Substitutions in a minibinder directed against Erwinia GspS

The target was GspS, the type II secretion system pilot lipoprotein from Erwinia.

Target sequence: MKKNSFIHRVIIAFSLTFIMTGCHHSRVNAPIATEQVEQLASLIAGGSYLRQQCAQTTLPDEQALTARALGLAEKRGWNTRAAEYKSLNLISMKKQQLIDEDPRLTEEKCRKLADSLLPFISGQ

Starting binder sequence: ESRRERLARVLSSPRGEIYILLLPEPERERLAGARSREEFEAAVRSFSDEEVERALRFIEFFSELA

All structures and outcomes were computed predictions, and none was confirmed by experiment.

1. Phe62→Tyr altered a residue in binder helix 5 that rested against target Ser42, Leu43 and Leu117. The substitution was predicted to compromise affinity severely, and the starting design remained the current lead. The variant could not be placed reliably on the target. The added hydroxyl may have been costly to bury in this largely nonpolar site.

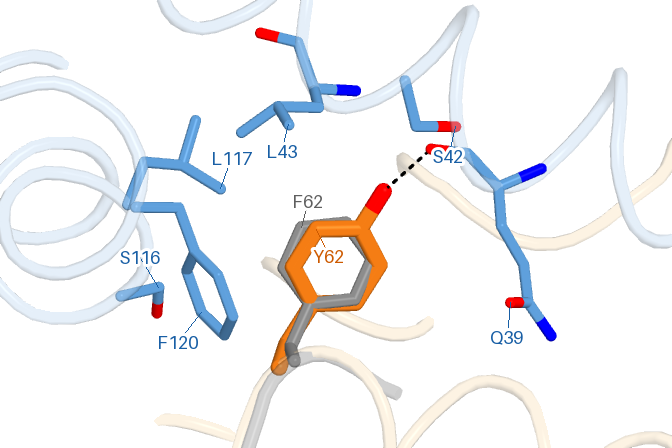
Phe62→Tyr near target Ser42, Leu43 and Leu117, with the old side chain gray, the new one orange and target residues blue. Only one of the repeated predictions is pictured each time, with dashes for its possible hydrogen bonds; the discussion ignores those that don't recur across predictions.

2. Glu17→Asp/Glu64→Asn changed two acidic binder residues. Glu17, in helix 2, formed salt bridges with target Arg104 and Lys112 near the like-charged Glu108, while loop residue Glu64 paired with target Arg76. The variant's predicted engagement intensified greatly, and it became the current lead. Asp17 kept both bridges and packed against both partners, and Asn64 made a backbone hydrogen bond to Arg76 in place of the salt bridge. The shorter acid may have fitted more snugly, although neither substitution was tested alone.

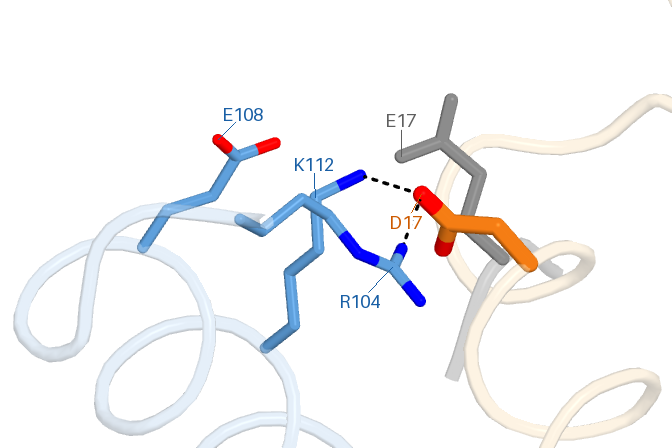
Glu17→Asp beside target Arg104, Glu108 and Lys112.

3. Leu23→Met replaced a binder loop residue that only grazed target Lys95. When it was applied, modelled binding strengthened, and Met23 was carried forward. Methionine made equally marginal contact, but binder Arg15 gained packing and a salt bridge with target Asp115. Any benefit was probably indirect, since the local contacts did not explain it.

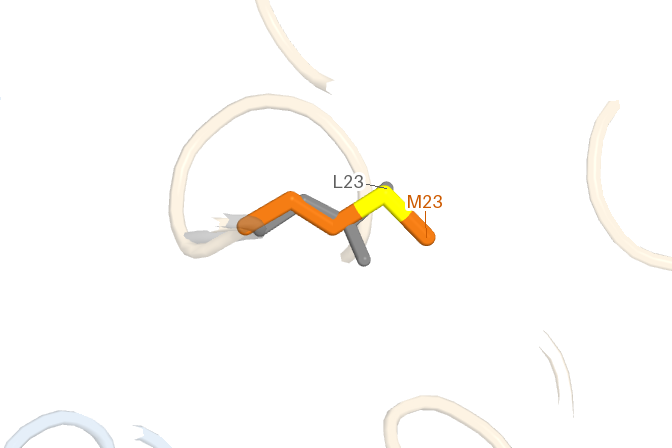
Leu23→Met, with no target residue close enough to be drawn.

4. Ala66→Pro changed the binder's last residue, which lightly touched target Pro119. With proline in place, predicted affinity held, and the current lead was retained. Pro66 lay against target Leu72, but a contact at the presumably mobile chain end seemed to add little.

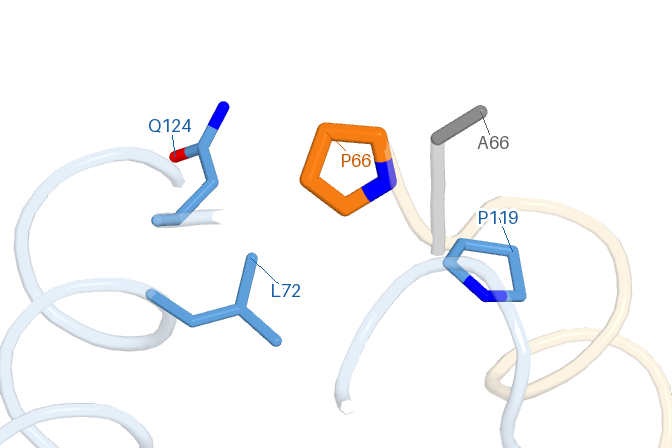
Ala66→Pro near target Leu72, Pro119 and Gln124.

5. Leu21→Ile altered a helix 2 residue lying against target Leu98, Ile99 and Asp102. The computed outcome was a complex of similar stability, and the substitution was not kept. Isoleucine reached the same residues, suggesting that either aliphatic shape suited this patch. Elsewhere, binder Arg15 lost its salt bridge to target Asp115 without evident cost.

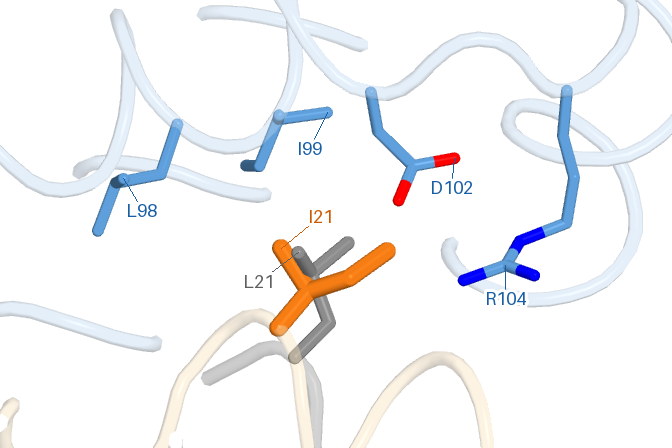
Leu21→Ile beside target Leu98, Ile99 and Asp102.

6. Glu51→Gln neutralized a helix 5 residue that had no persistent contact with the target. The substitution was predicted to leave affinity about the same, and the current lead stood. Gln51 also stayed clear of the target, which probably explained why the charge mattered little.

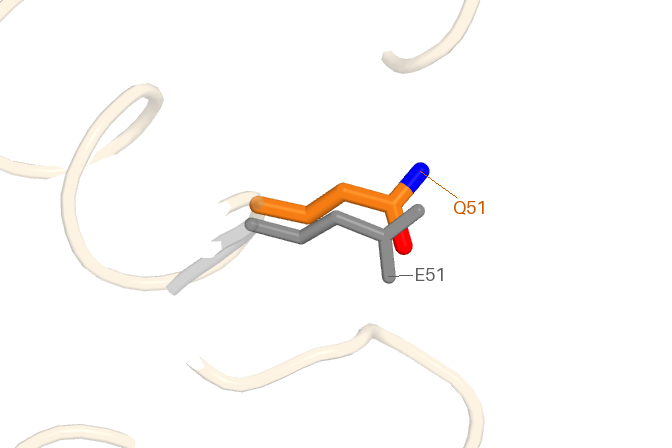
Glu51→Gln, with no target residue near enough to be shown.

7. Phe61→Tyr modified a helix 5 ring nestled among target Gln39, Leu43, Leu72, Arg76 and Trp78. The variant's modelled engagement faded sharply, and it was set aside. Tyr61 reached target Phe120 but lost Leu43 and Leu72, while binder Phe62 and Leu65 also parted from Leu43. Accommodating the hydroxyl probably disturbed the whole hydrophobic cluster.

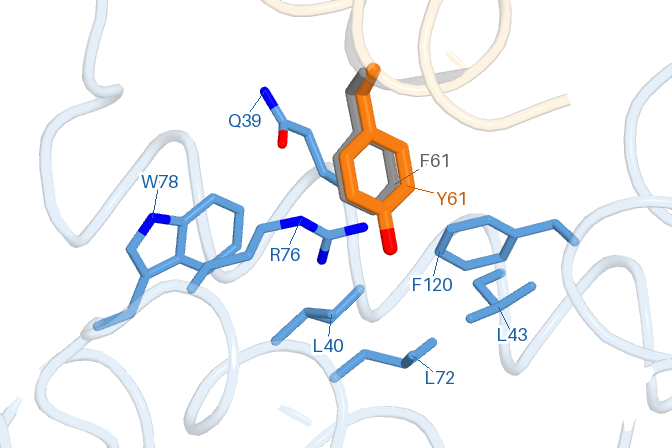
Phe61→Tyr among target Gln39, Leu43, Leu72, Arg76, Trp78 and Phe120.

8. Leu65→Phe enlarged a residue in the binder's tail that contacted target Leu43 and Pro119. When it was applied, predicted binding weakened, so leucine stayed. Phe65 instead met target Leu72, Arg76 and Phe120, and binder Asn64 lost its backbone hydrogen bond to Arg76. The bulky ring may have displaced the tail.

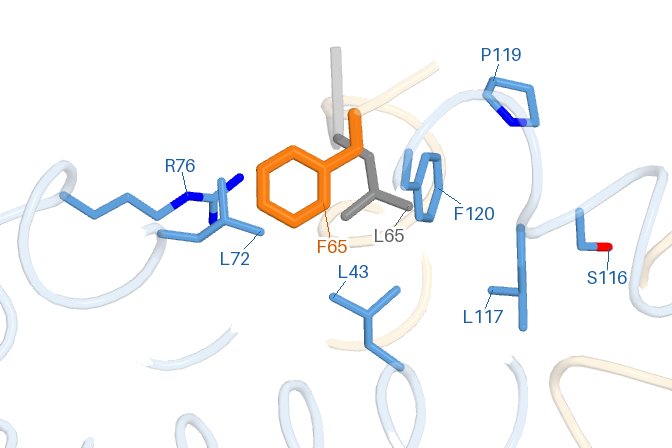
Leu65→Phe near target Leu43, Leu72, Arg76, Pro119 and Phe120.

9. Arg15→Lys/Tyr19→His/Leu65→Pro changed helix 2 and the tail. Binder Arg15 had hydrogen-bonded and ion-paired with target Asp115, Tyr19 had skimmed target Ser116, and Leu65 had contacted target Leu43 and Pro119. With all three introduced, predicted affinity rose, and the variant became the current lead. Lys15 made only glancing contacts, His19 hydrogen-bonded to Ser116, and Pro65 settled against target Pro119 and Phe120. Binder Ala66 also gained a backbone hydrogen bond to target Arg76. The new hydrogen bonds or a stiffer tail may have helped, but their contributions could not be separated.

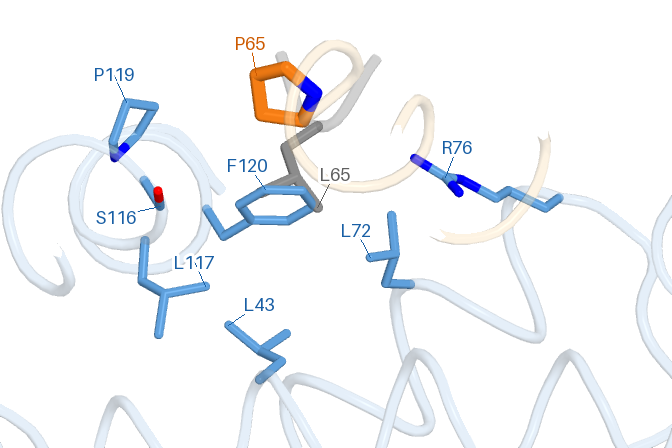
Leu65→Pro near target Leu43, Arg76, Pro119 and Phe120.

10. Leu22→Arg replaced a helix 2 residue that packed against target Ser42 and Ile99 and made a backbone hydrogen bond to Lys95. The predicted outcome was a less stable complex, and the current lead was kept. Arg22 lost Ile99 and hydrogen-bonded to target Ser116, while binder His19 lost its own bond to that serine. The long, charged side chain apparently sacrificed nonpolar packing and competed with His19.

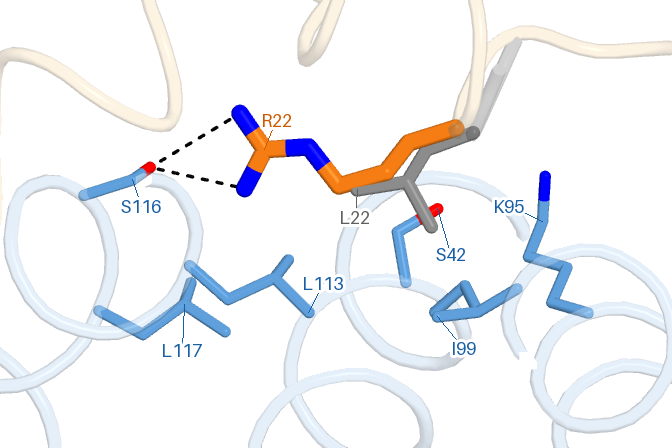
Leu22→Arg among target Ser42, Lys95, Ile99 and Ser116.

11. Asp17→Glu/His19→Tyr/Asn64→Glu restored three starting residues. Binder Asp17 had bridged target Arg104 and Lys112, His19 had bonded to target Ser116, and Asn64 had made a backbone hydrogen bond to target Arg76. The substitutions were predicted to compromise affinity heavily and were not adopted. Both glutamates preserved their predecessors' contacts, but Tyr19 lost the serine bond. Binder Pro14 and Ala66 also lost backbone hydrogen bonds to Lys112 and Arg76, respectively, suggesting that the larger side chains together shifted the binder's seating.

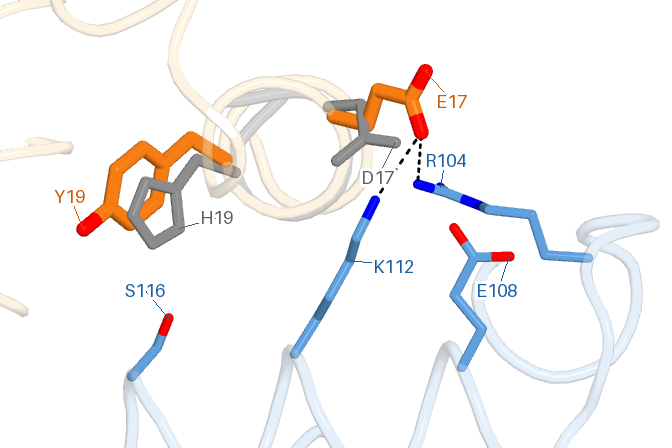
Asp17→Glu/His19→Tyr beside target Arg104, Glu108, Lys112 and Ser116.

12. Leu22→Asp/Pro65→Tyr replaced the binder leucine adjoining target Ser42 and Ile99 and the proline adjoining target Pro119 and Phe120. The variant's computed engagement faded drastically, and it was discarded. No dependable binding arrangement emerged. A charge at position 22 and an aromatic ring at position 65 echoed trials 10 and 8, so either could have contributed.

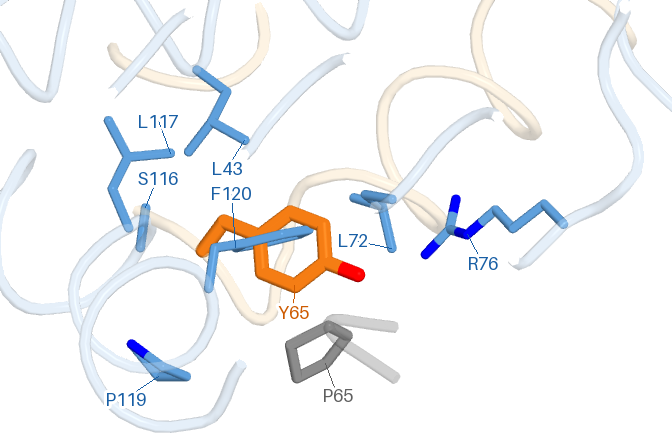
Pro65→Tyr, laid onto the earlier design's pose, near target Leu43, Pro119 and Phe120.

13. Glu50→Asp shortened a helix 5 residue that sat near the like-charged target Glu35. When it was applied, predicted binding persisted essentially unchanged, and the current lead stood. Asp50 had no lasting target contact, so any repulsion it relieved was probably minor.

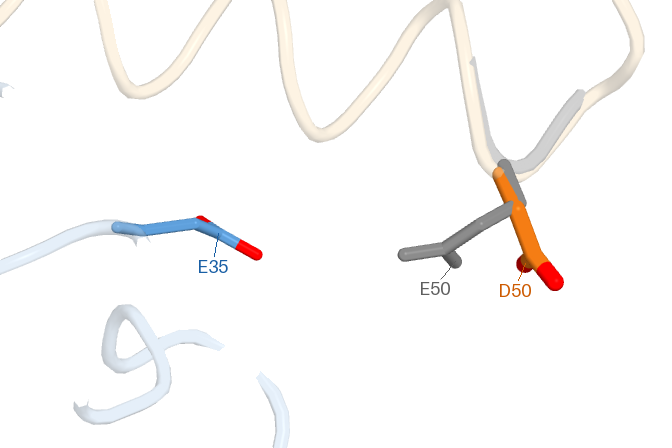
Glu50→Asp near target Glu35.

14. Leu22→Tyr/Phe58→Leu/Phe61→Tyr altered three hydrophobic binder residues. Leu22 had touched target Ser42 and Ile99, Phe58 had covered target Glu38 and Gln39, and Phe61 had sat among target Gln39, Leu43, Leu72, Arg76 and Phe120. With these in the binder, predicted affinity fell steeply, and none was kept. The variant's position on the target was uncertain. Tyr61 had already been damaging alone, so the other two could not be judged.

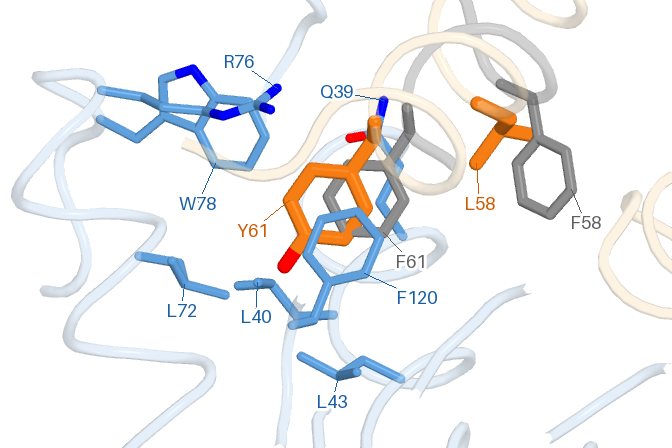
Phe58→Leu/Phe61→Tyr with target Gln39, Leu43, Leu72, Arg76 and Phe120.

15. Arg28→Leu/Phe58→Leu/Phe61→His changed a helix 3 arginine resting on target Leu98, along with the two phenylalanines contacting target Gln39 and its surroundings. The modelled outcome was a strongly destabilized complex, leaving the current lead in place. No reliable placement was found. A smaller side chain at position 58 and a polar ring at 61 plausibly eroded hydrophobic packing, although no single cause was isolated.

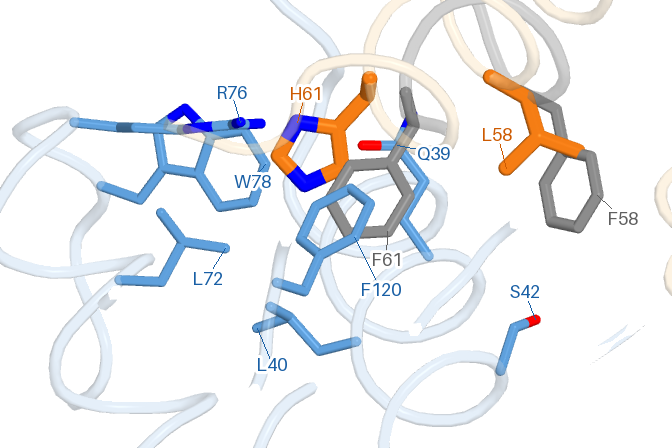
Phe58→Leu/Phe61→His, laid onto the earlier design's pose, near target Gln39, Leu72, Arg76 and Phe120.

16. Lys15→Arg/Ala66→Pro replaced a binder lysine that brushed target Lys112, Asp115 and Ser116, and an alanine with a backbone hydrogen bond to target Arg76. The substitutions were predicted to spare affinity without improving it and were not carried forward. Arg15 hydrogen-bonded to the Asp115 backbone, and Pro66 exchanged the Arg76 bond for packing against target Leu72 and Phe120. Binder Phe61 lost contact with target Leu43, and gains and losses may have cancelled.

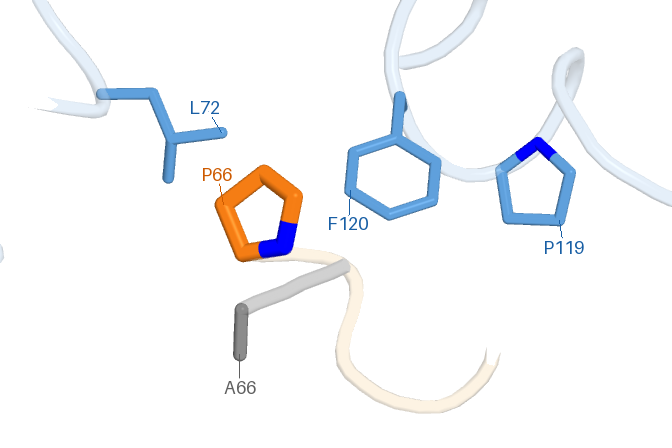
Ala66→Pro beside target Leu72, Pro119 and Phe120.

17. Asp17→Glu/Arg28→Lys/Ala66→Leu altered the binder's acid between target Arg104 and Lys112, its arginine on target Leu98 and its terminal residue bonded to target Arg76. The variant's predicted engagement faded sharply, and it was rejected. Glu17 kept both salt bridges but no longer packed against Arg104, Lys28 scarcely reached Leu98, and Leu66 traded its hydrogen bond for contact with target Leu72 and Lys75. As in trial 11, binder Pro14 lost its bond to Lys112, which implicated the longer acid without isolating it.

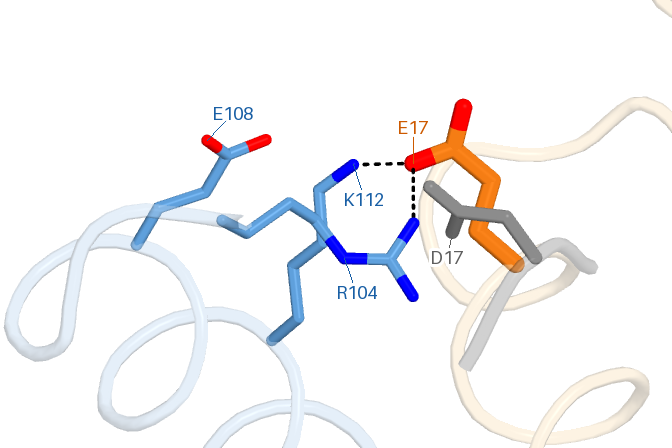
Asp17→Glu beside target Arg104, Glu108 and Lys112.

The best design overall came from trial 9 and carried Arg15→Lys/Glu17→Asp/Tyr19→His/Leu23→Met/Glu64→Asn/Leu65→Pro. Its interface was confidently modelled, and its predicted binding far exceeded that of the starting design.

Final binder sequence: ESRRERLARVLSSPKGDIHILLMPEPERERLAGARSREEFEAAVRSFSDEEVERALRFIEFFSNPA

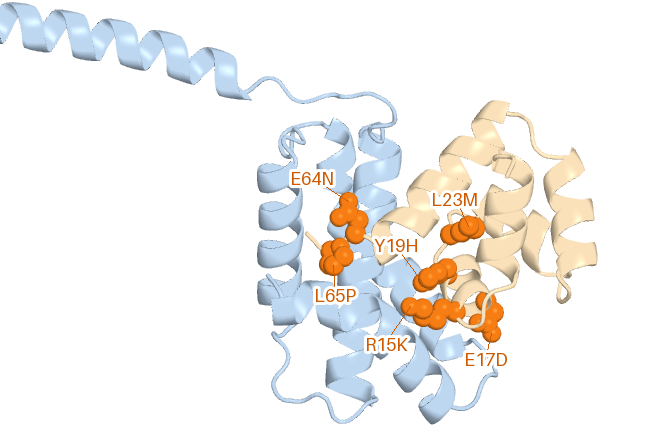
The final complex, with the target pale blue, the binder pale orange and side chains that differ from the start as orange spheres.

Overall, the predictions favored a binder with hydrophobic anchors on helices 2 and 5. Phenylalanine was preferred at position 61, against target Leu43, Leu72 and Phe120, and at position 62, against target Ser42 and Leu117. Binder Phe58 packed alongside them but was never changed alone. On helix 2, leucine suited position 22 beside target Ile99, and position 21 accepted leucine or isoleucine. Methionine was favored at neighboring position 23, for unclear reasons.

Around these anchors, the favored designs placed Asp17 between target Arg104 and Lys112, His19 beside target Ser116, and a tail bearing Asn64 and Pro65 along target Arg76, Pro119 and Phe120. These preferences all came from combined substitutions. The changes tried at binder positions 50 and 51, and proline at 66, made little difference. The predictions argued against tyrosine at 61 or 62, charge at 22, an aromatic ring at 65 and, less certainly, glutamate at 17.